The target is a response regulator transcription factor from Propionibacteriales, or possibly one domain of it.

Target sequence: MSPRMVMRIMDEFRAAPKRRFGRSSPAADRLSPREWEIMNLLAAGRTTEETAAELFLSPTTVRVHVSTVLKKLRVKDRESALRVLRGE

Starting antibody Fv, numbered sequentially along each chain: VH: DVQLKQSGSSLVQPSQSLSVTCTVSGFSLTSSNIHWVRQSPGKGLEWLGVINIYGNADYNAAFISRLSITKDNSKSQVFFKMNSLQARDTAIYYCARADPAPKEGFYMDYWGQGTSVTVSS VL: DIQVTQTPSSLSASLGGKVTITCKTSQDLFKILAWYQHKPGKGPRLLIHYASTLEPGIPSRFSGSGSGRDYSFSISNLEPEDIATYYCLQAFDTPTFGGGTKLEIK

Predicted structure:
């Protein structure tokens, strides 16, 4: 993870409620920093391609991270993952 | 006909700055990222940083305090600047294209010819 | 950062032989690993991406395999032009090269 990206993420959390998604479950605490970066951009409406470009990753890497998040949250798709992370 | 052409070799005094220009042809800087890599006698290949299609840069943590990568899309040029050079920074510096293809990883497929940099005492 | 351990650091083999180089990583790369050839006086050359996919124009005697945290690269039917230093590159996140393997033909 780049230092610049870490600083951007910290600034976003400081400028808004401490949890943009909220702490929806114990499983959400097991997301890696990179997984949080990816899900935060997707929740903000970025596509996989846009997320990859912003994080200096390939779209394939982003998809792998999303798949890992789905397994950690025990959900079947991205929309379900976003609902869990938002506390729904 | 993808090419990356780098500015020539440099002899740099300790604590001074290195500037290298990478001029690309056969592709657009709005469609491909450009990476910088060096080859030093003791460490082999070492990744230094990248500038993406949007003009944002990311850097190896060991270099972030003294490295700047920028570009001018209209001139097809990427600019590499590294400050505070020391003897350990003596290396060949490369720019390289990375295809941001959606199916696969982030790999450097076309490379510049290299810029040999010697940091003298 | 993802740690990449490439072995061996140097290797000597006979013409027509086969060699294997290994990269082990500190985390699952999901096959997002490449192999490069680097000869003196030239820029590195991409041989293989996504662990096993040969680049266009690369002879089939070069091969790659592996998954997870363990990756291998092999050259069969060694030829004199294969004298080079070989590197793996993890590209799952911020890129990291392996330490390199210098290949000599005896």
């Amino acid at each position: 993870m780049s230092p610049r990206m870490v600083m951007r993420i910290m600034d976003e959390f400081r400028a808004a409620p401490k949890r943009r998604f909220g702490r929806s479950s114990p499983a959400a605490d097991r997301l890696s920093p990179r997984e949080w970066e990816i899900m935060n951009l997707l929740a903000a409406g970025r596509t996989t391609e846009e997320t990859a470009a912003e994080l200096f990753l390939s779209p394939t890497t982003v998809r792998v991270h999303v798949s890992t998040v789905l397994k950690k949250l025990r959900v079947k798709d991205r929309e379900s993952a976003l609902r869990v992370l938002r506390g729904e | 006909d993808v090419q990356l052409k780098q500015s020539g070799s440099s002899l740099v005094q300790p604590s001074q700055s290195l500037s290298v220009t990478c001029t690309v042809s056969g592709f657009s800087l709005t469609s491909s990222n450009i990476h910088w890599v060096r080859q030093s006698p003791g460490k082999g290949l070492e990744w230094l940083g990248v500038i993406n299609i949007y003009g944002n840069a990311d850097y190896n943590a060991a270099f972030i305090s003294r490295l700047s990568i920028t570009k001018d899309n209209s001139k097809s040029q990427v600019f590499f600047k590294m400050n505070s050079l020391q003897a350990r920074d003596t290396a060949i510096y490369y720019c390289a294209r990375a295809d941001p293809a959606p199916k696969e990883g982030f790999y450097m497929d076309y490379w510049g010819q290299g810029t040999s940099v010697t940091v003298s005492s | 950062d993802i740690q990449v351990t490439q072995t061996p650091s140097s290797l000597s083999a006979s013409l027509g032989g086969k060699v294997t180089i290994t990269c082990k990583t500190s985390q699952d790369l999901f096959k997002i690993l490449a192999w490069y050839q680097h000869k003196p006086g030239k820029g590195p050359r991409l041989l293989i991406h996504y662990a096993s996919t040969l680049e266009p124009g690369i002879p089939s005697r070069f091969s790659g395999s592996g998954s997870g945290r363990d990756y291998s690269f092999s050259i069969s039917n060694l030829e004199p032009e294969d004298i080079a230093t070989y590197y793996c590159l993890q590209a799952f996140d911020t890129p990291t090269f392996g330490g390199g393997t210098k290949l000599e033909i005896k």

All structures and substitution effects below were inferred from computer predictions, and none was measured.

## Round 1: Heavy-chain A57K

Heavy-chain A57K made the binder less sticky in the prediction. The alanine, in CDR-H2, had only grazed target F56, and with lysine there the complex could not be modelled confidently. A long, charged side chain may have fitted this edge poorly.

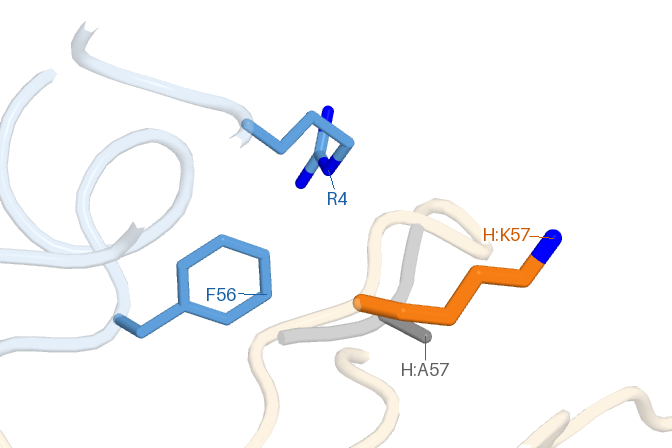
Heavy-chain A57K laid onto the earlier pose near target R4 and F56, with the old side chain gray, the new one orange and target residues blue. Only one of the repeated predictions is pictured each time, with dashes for its possible hydrogen bonds; the text counts only contacts that most of the models share.

## Round 2: Light-chain F92L and D93Y

The binder with light-chain F92L and D93Y was predicted to fall far short of the parent sequence. In CDR-L3, F92 had rested against target T61, V64 and H65, with its backbone hydrogen-bonded to T61. D93 had formed a salt bridge with target R34 and touched L57. No reliable pose emerged, and either substitution could have been responsible.

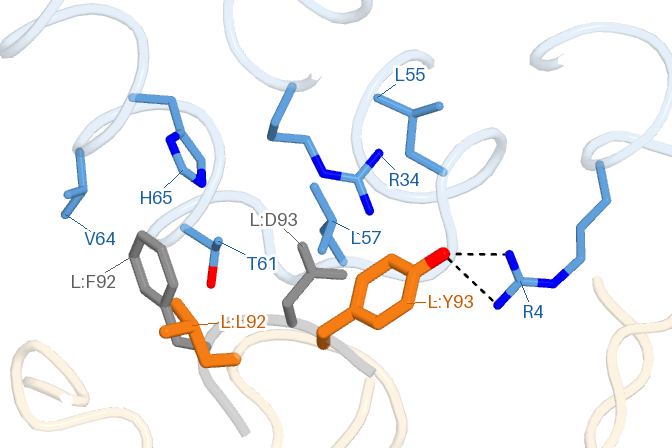
Light-chain F92L and D93Y with target R34, L57, T61, V64 and H65.

## Round 3: Heavy-chain F106R and light-chain F92Q

Predicted binding decreased sharply with heavy-chain F106R and light-chain F92Q. F106, in CDR-H3, had brushed target F56 and S58, while F92 had covered part of a target helix. The pose became uncertain, perhaps because polar side chains replaced both hydrophobic rings.

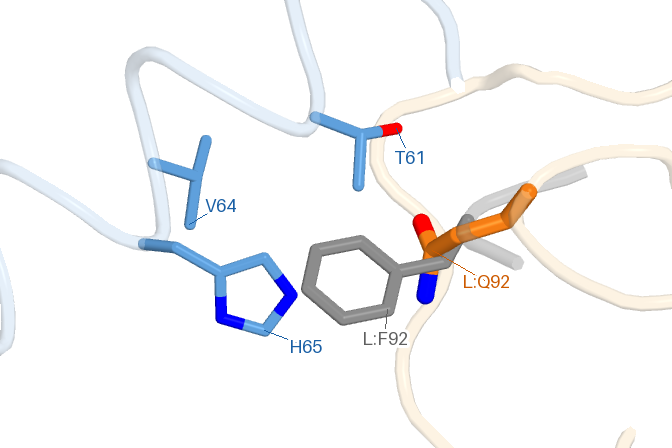
Light-chain F92Q with target T61, V64 and H65.

## Round 4: Heavy-chain K103T

The modelled effect of heavy-chain K103T on binding was favorable. The backbone of this CDR-H3 lysine had hydrogen-bonded to target T60, whereas threonine made no consistent contact. However, the binder shifted, and heavy-chain D58 gained salt bridges with target R4 and R8, so the benefit may have been indirect. K103T entered the parent sequence.

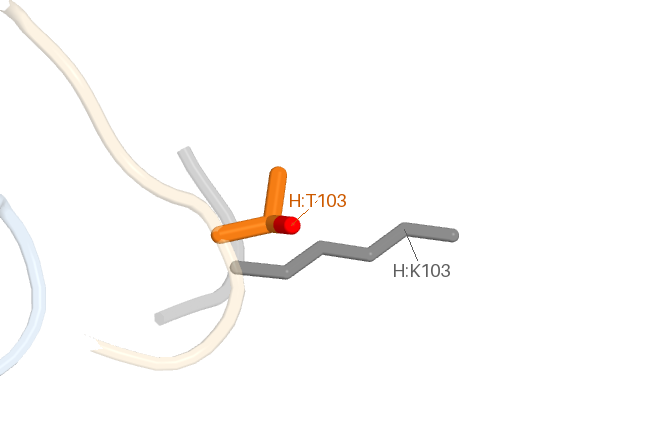
Heavy-chain K103T, with the old binder laid onto the new pose and no target residue close enough to draw.

## Round 5: Light-chain T94I

The binder bearing light-chain T94I was expected to stick less well than the parent sequence. This CDR-L3 threonine had skimmed target R4 and R34, while isoleucine skimmed only R34. The pose moved, bringing heavy-chain Y54 against target A53 but breaking both heavy-chain D58 salt bridges. A hydrophobic group may have been unwelcome beside the arginines.

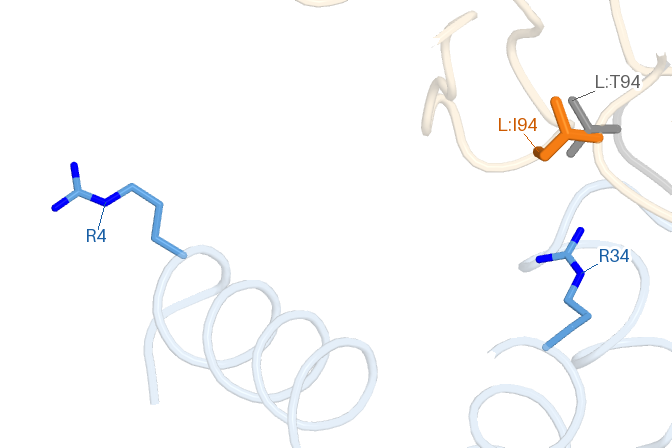
Light-chain T94I with target R4 and R34.

## Round 6: Light-chain F30Y and T94I

Computed affinity was compromised by light-chain F30Y and T94I. In CDR-L1, tyrosine preserved the phenylalanine's contact with target V64, while I94 lightly touched target R34 and F56. Heavy-chain F106 gained contact with target S58, but heavy-chain D58 lost its bridge to R8. T94I had already fared poorly alone, leaving the role of F30Y unclear.

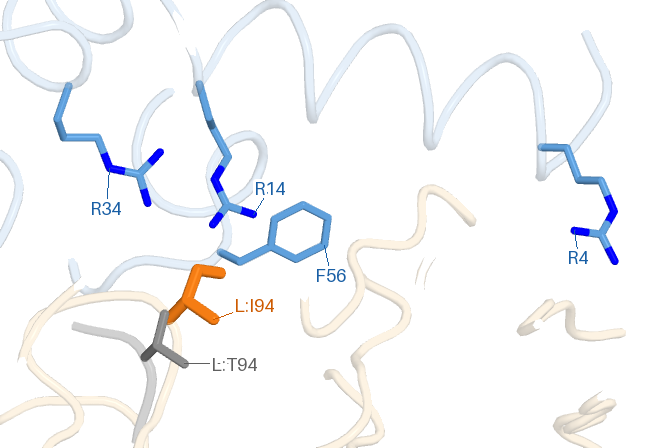
Light-chain T94I with target R4, R14, R34 and F56.

## Round 7: Light-chain F30Y and D93G

Light-chain F30Y and D93G left the modelled binder far less sticky, with no dependable pose. Tyrosine had maintained the contact with target V64 in round 6, so suspicion fell on glycine, which removed the charge facing target R34 and could have loosened the loop.

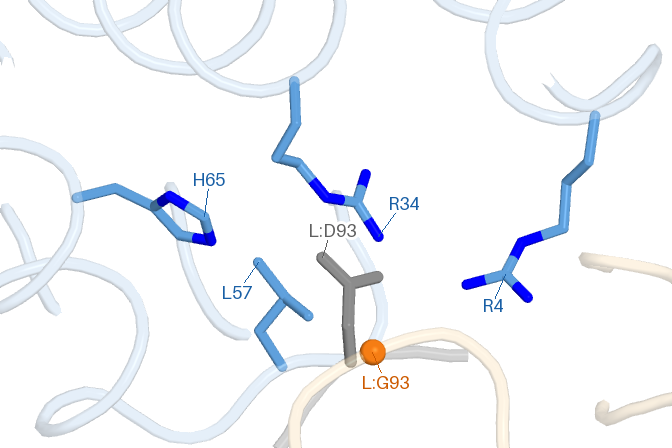
Light-chain D93G laid onto the earlier pose near target R4, R34, L57 and H65.

## Round 8: Heavy-chain D58Y and P102E

The binder with heavy-chain D58Y and P102E underperformed the parent sequence in the prediction. In a shifted pose, the CDR-H2 tyrosine still lay against target F56 but lacked the aspartate's bridges to R4 and R8. In CDR-H3, glutamate only grazed target S58 and P59, as proline had. Neither offered an evident new contact in compensation.

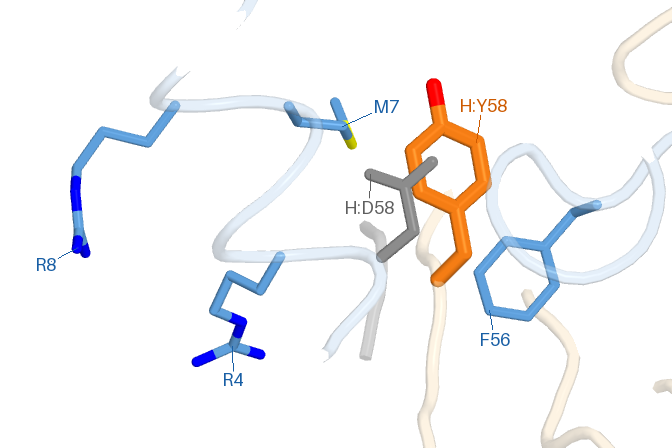
Heavy-chain D58Y with target R4, M7, R8 and F56.

## Round 9: Light-chain F30L and D93G

Light-chain F30L and D93G brought a large decrease in predicted binding, and the binder could not be placed with confidence. Leucine replaced the ring that had met target V64, and glycine again removed the partner of target R34. The shared D93G was the likelier cause, though it was not isolated.

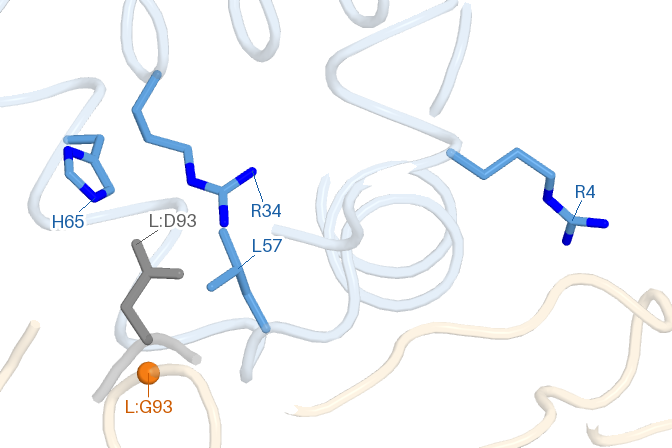
Light-chain D93G with target R4, R34, L57 and H65.

## Round 10: Heavy-chain D58E and light-chain I32L

The computed effect of heavy-chain D58E and light-chain I32L was detrimental. Glutamate kept the contact with target F56 but bridged neither R4 nor R8, suggesting that those pairings depended on geometry as well as charge. In CDR-L1, leucine touched target T60 as isoleucine had, although its different shape may also have mattered.

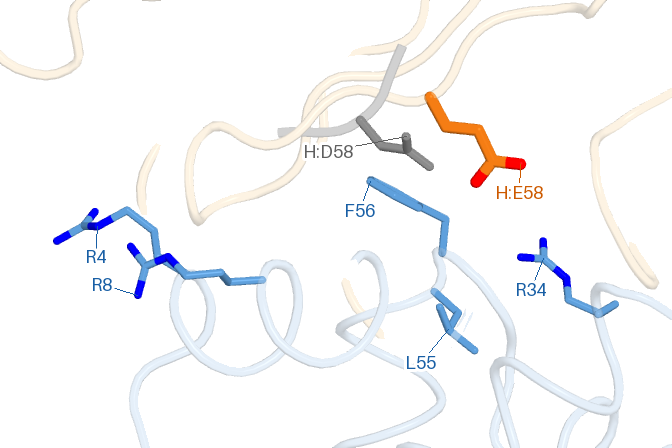
Heavy-chain D58E with target R4, R8, R34, L55 and F56.

## Round 11: Light-chain D93S

The binder bearing light-chain D93S was predicted to stick far worse than the parent sequence, and it had no convincing pose. This time position 93 changed alone. Serine is small and polar but cannot form a salt bridge, which suggested that the aspartate's charge pairing with target R34 anchored the interface.

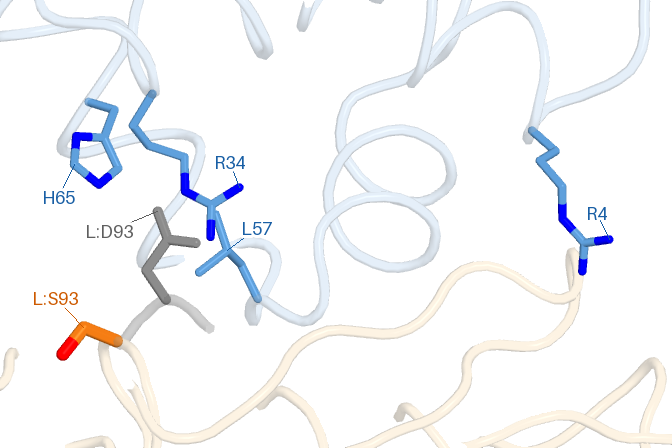
Light-chain D93S with target R4, R34, L57 and H65.

## Round 12: Heavy-chain D58Y and light-chain F30D

Predicted affinity fell with heavy-chain D58Y and light-chain F30D. Tyrosine traded the arginine bridges for a hydrogen bond to target E54 and packing against L55 and F56. Heavy-chain N52 and N56 also bonded to E54, and heavy-chain W47 met target F56 as N52 left it. Light-chain D30, however, lost target V64 and only brushed T60. The extra hydrogen bonds apparently did not offset these losses.

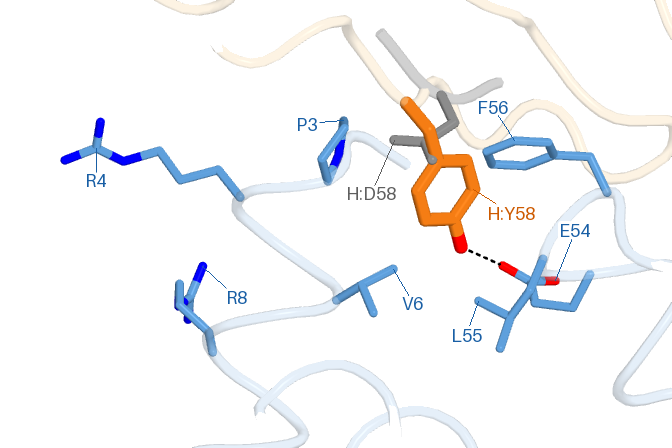
Heavy-chain D58Y with target R4, R8, E54, L55 and F56.

## Round 13: Heavy-chain D58L and F106I

Heavy-chain D58L and F106I made the binder stickier in the model. Leucine gave up both arginine bridges but stayed against target F56, and isoleucine reached target L57 and S58, where phenylalanine had lacked any stable contact. As the pose adjusted, heavy-chain Y54 met target A53, and heavy-chain T103 met P59 and formed a backbone-to-backbone hydrogen bond with T60.

The bridges were therefore dispensable in this combination, perhaps because aliphatic side chains let the binder settle more snugly around the target loop. Neither substitution could be credited alone, and both were carried forward.

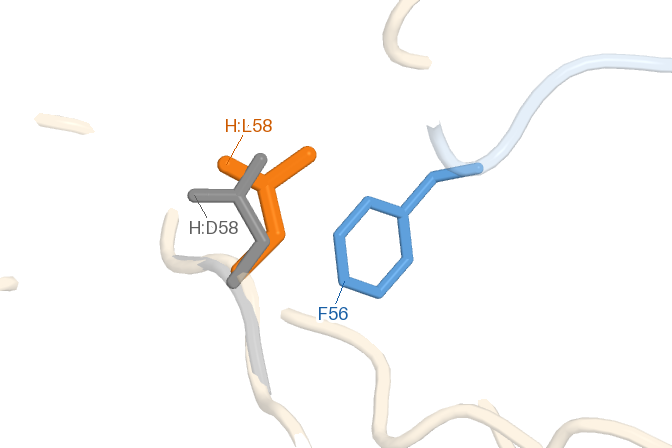
Heavy-chain D58L beside target F56, with the old binder laid onto the new pose.

## Round 14: Heavy-chain N52L and I53L

The binder with heavy-chain N52L and I53L was computed to lag far behind the parent sequence, with no trustworthy pose. N52 had lain against target F56, while I53 had made no lasting contact. Losing the asparagine's polar amide or reshaping CDR-H2 could each have been the cause.

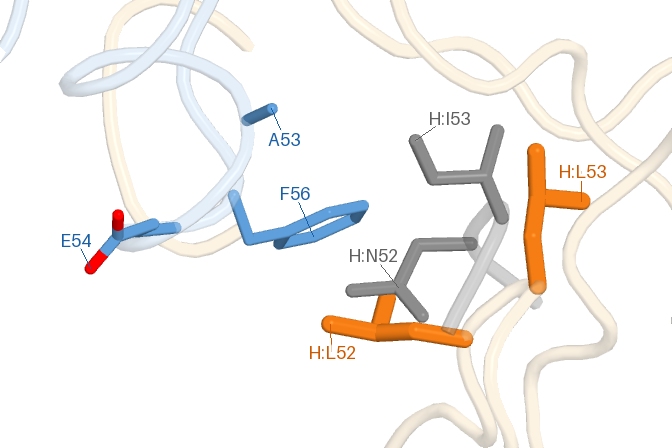
Heavy-chain N52L and I53L with target A53, E54 and F56.

## Round 15: Heavy-chain V50W and Y54I

Modelled binding decreased greatly with heavy-chain V50W and Y54I, both in CDR-H2. Tryptophan still touched target F56, but isoleucine lost the tyrosine's contact with A53. The binder moved, separating heavy-chain T103 from target P59 and T60, and heavy-chain I106 from L57. The bulky tryptophan may have levered CDR-H3 away, although its effect was not isolated.

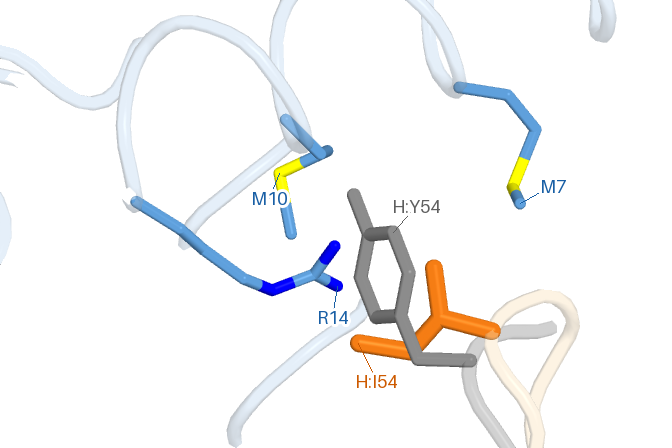
Heavy-chain Y54I near target M7, M10 and R14, with the old binder laid onto the new pose.

## Round 16: Heavy-chain T103V and light-chain F92I

The predicted effect of heavy-chain T103V and light-chain F92I was strongly detrimental, leaving the pose unresolved. T103 had touched target P59 and hydrogen-bonded through its backbone to S58 and T60. Valine could in principle keep those bonds, whereas isoleucine could hardly reproduce the broad F92 ring over target T61, V64 and H65. That hinted at F92I, without clearing T103V.

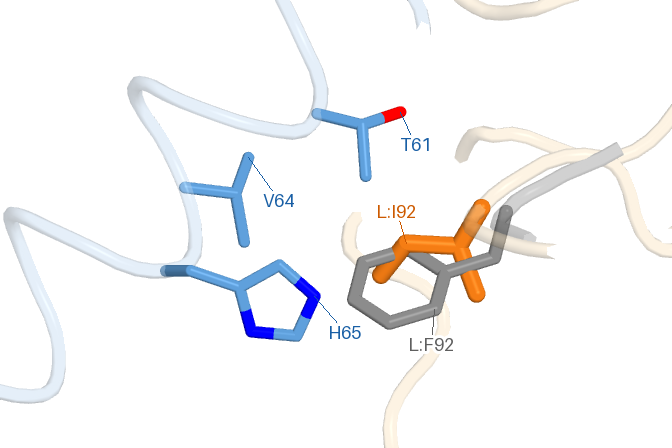
Light-chain F92I with target T61, V64 and H65.

## Round 17: Heavy-chain P102R and light-chain A91S

The binder bearing heavy-chain P102R and light-chain A91S was expected to stick better than the parent sequence. Neither proline nor arginine consistently touched the target, and the CDR-L3 serine grazed target T61 as alanine had. The pose shifted and heavy-chain I106 lost target S58, so the contacts did not explain the gain. Both substitutions were kept.

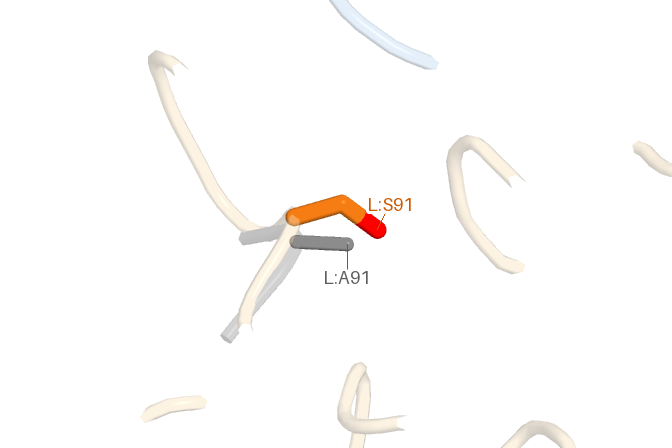
Light-chain A91S, with no target residue close enough to draw.

## Round 18: Heavy-chain L58F

Computed affinity was reduced by heavy-chain L58F. Phenylalanine sat against target F56 as leucine had, but heavy-chain Y54 lost its contact with target A53. The larger, rigid ring may have disturbed the seating of CDR-H2, so leucine stayed.

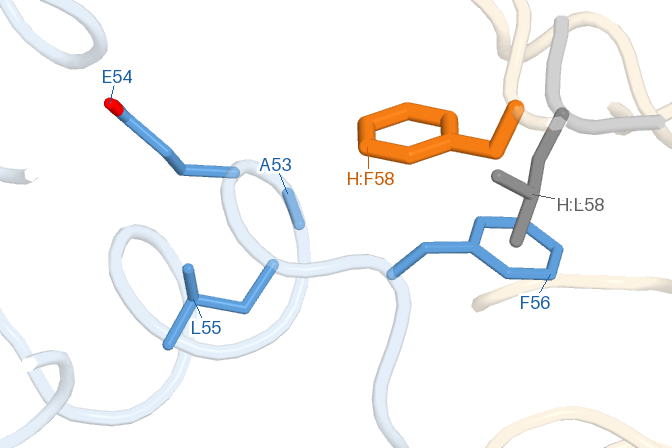
Heavy-chain L58F with target A53, E54, L55 and F56.

## What the predictions favor

The best design came from round 17 and carried heavy-chain D58L, P102R, K103T and F106I with light-chain A91S. It had a confidently modelled interface and was predicted to bind far better than the starting antibody.

Final sequence: VH: DVQLKQSGSSLVQPSQSLSVTCTVSGFSLTSSNIHWVRQSPGKGLEWLGVINIYGNALYNAAFISRLSITKDNSKSQVFFKMNSLQARDTAIYYCARADPARTEGIYMDYWGQGTSVTVSS VL: DIQVTQTPSSLSASLGGKVTITCKTSQDLFKILAWYQHKPGKGPRLLIHYASTLEPGIPSRFSGSGSGRDYSFSISNLEPEDIATYYCLQSFDTPTFGGGTKLEIK

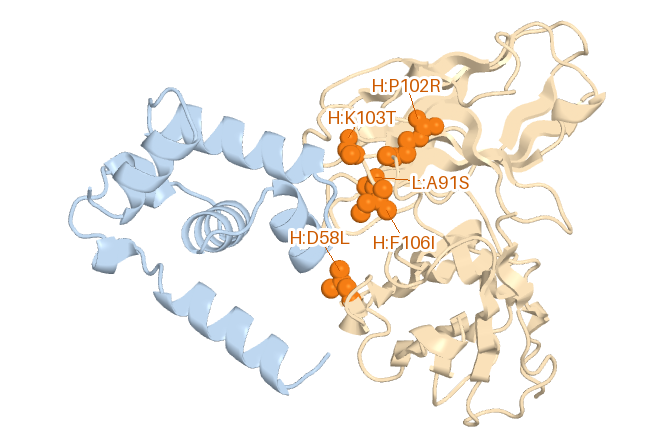
The final complex, with the target pale blue, the binder pale orange and side chains that differ from the start as orange spheres.

On the heavy chain, the predictions favor surrounding target F56 with modestly sized side chains, namely V50, N52 and L58. N52 also hydrogen-bonded to the backbone of target A53, against which heavy-chain Y54 rested. In CDR-H3, they favor aliphatic I106 against target L57 and compact T103 against P59, with the backbones of heavy-chain T103 and G105 bonding to target T60 and S58, respectively.

On the light chain, they favor an aspartate at 93 facing target R34, an aromatic F92 across target T61, V64 and H65, and hydrophobic F30 and I32 against target V64 and T60. Every variant that replaced D93 or F92 fared far worse, although only D93 was changed alone.

The predictions argue against removing that light-chain charge or ring, and against lysine at heavy-chain 57 or isoleucine at light-chain 94. They also discourage crowding target F56 with aromatics at heavy-chain 58 and, less certainly, at heavy-chain 50.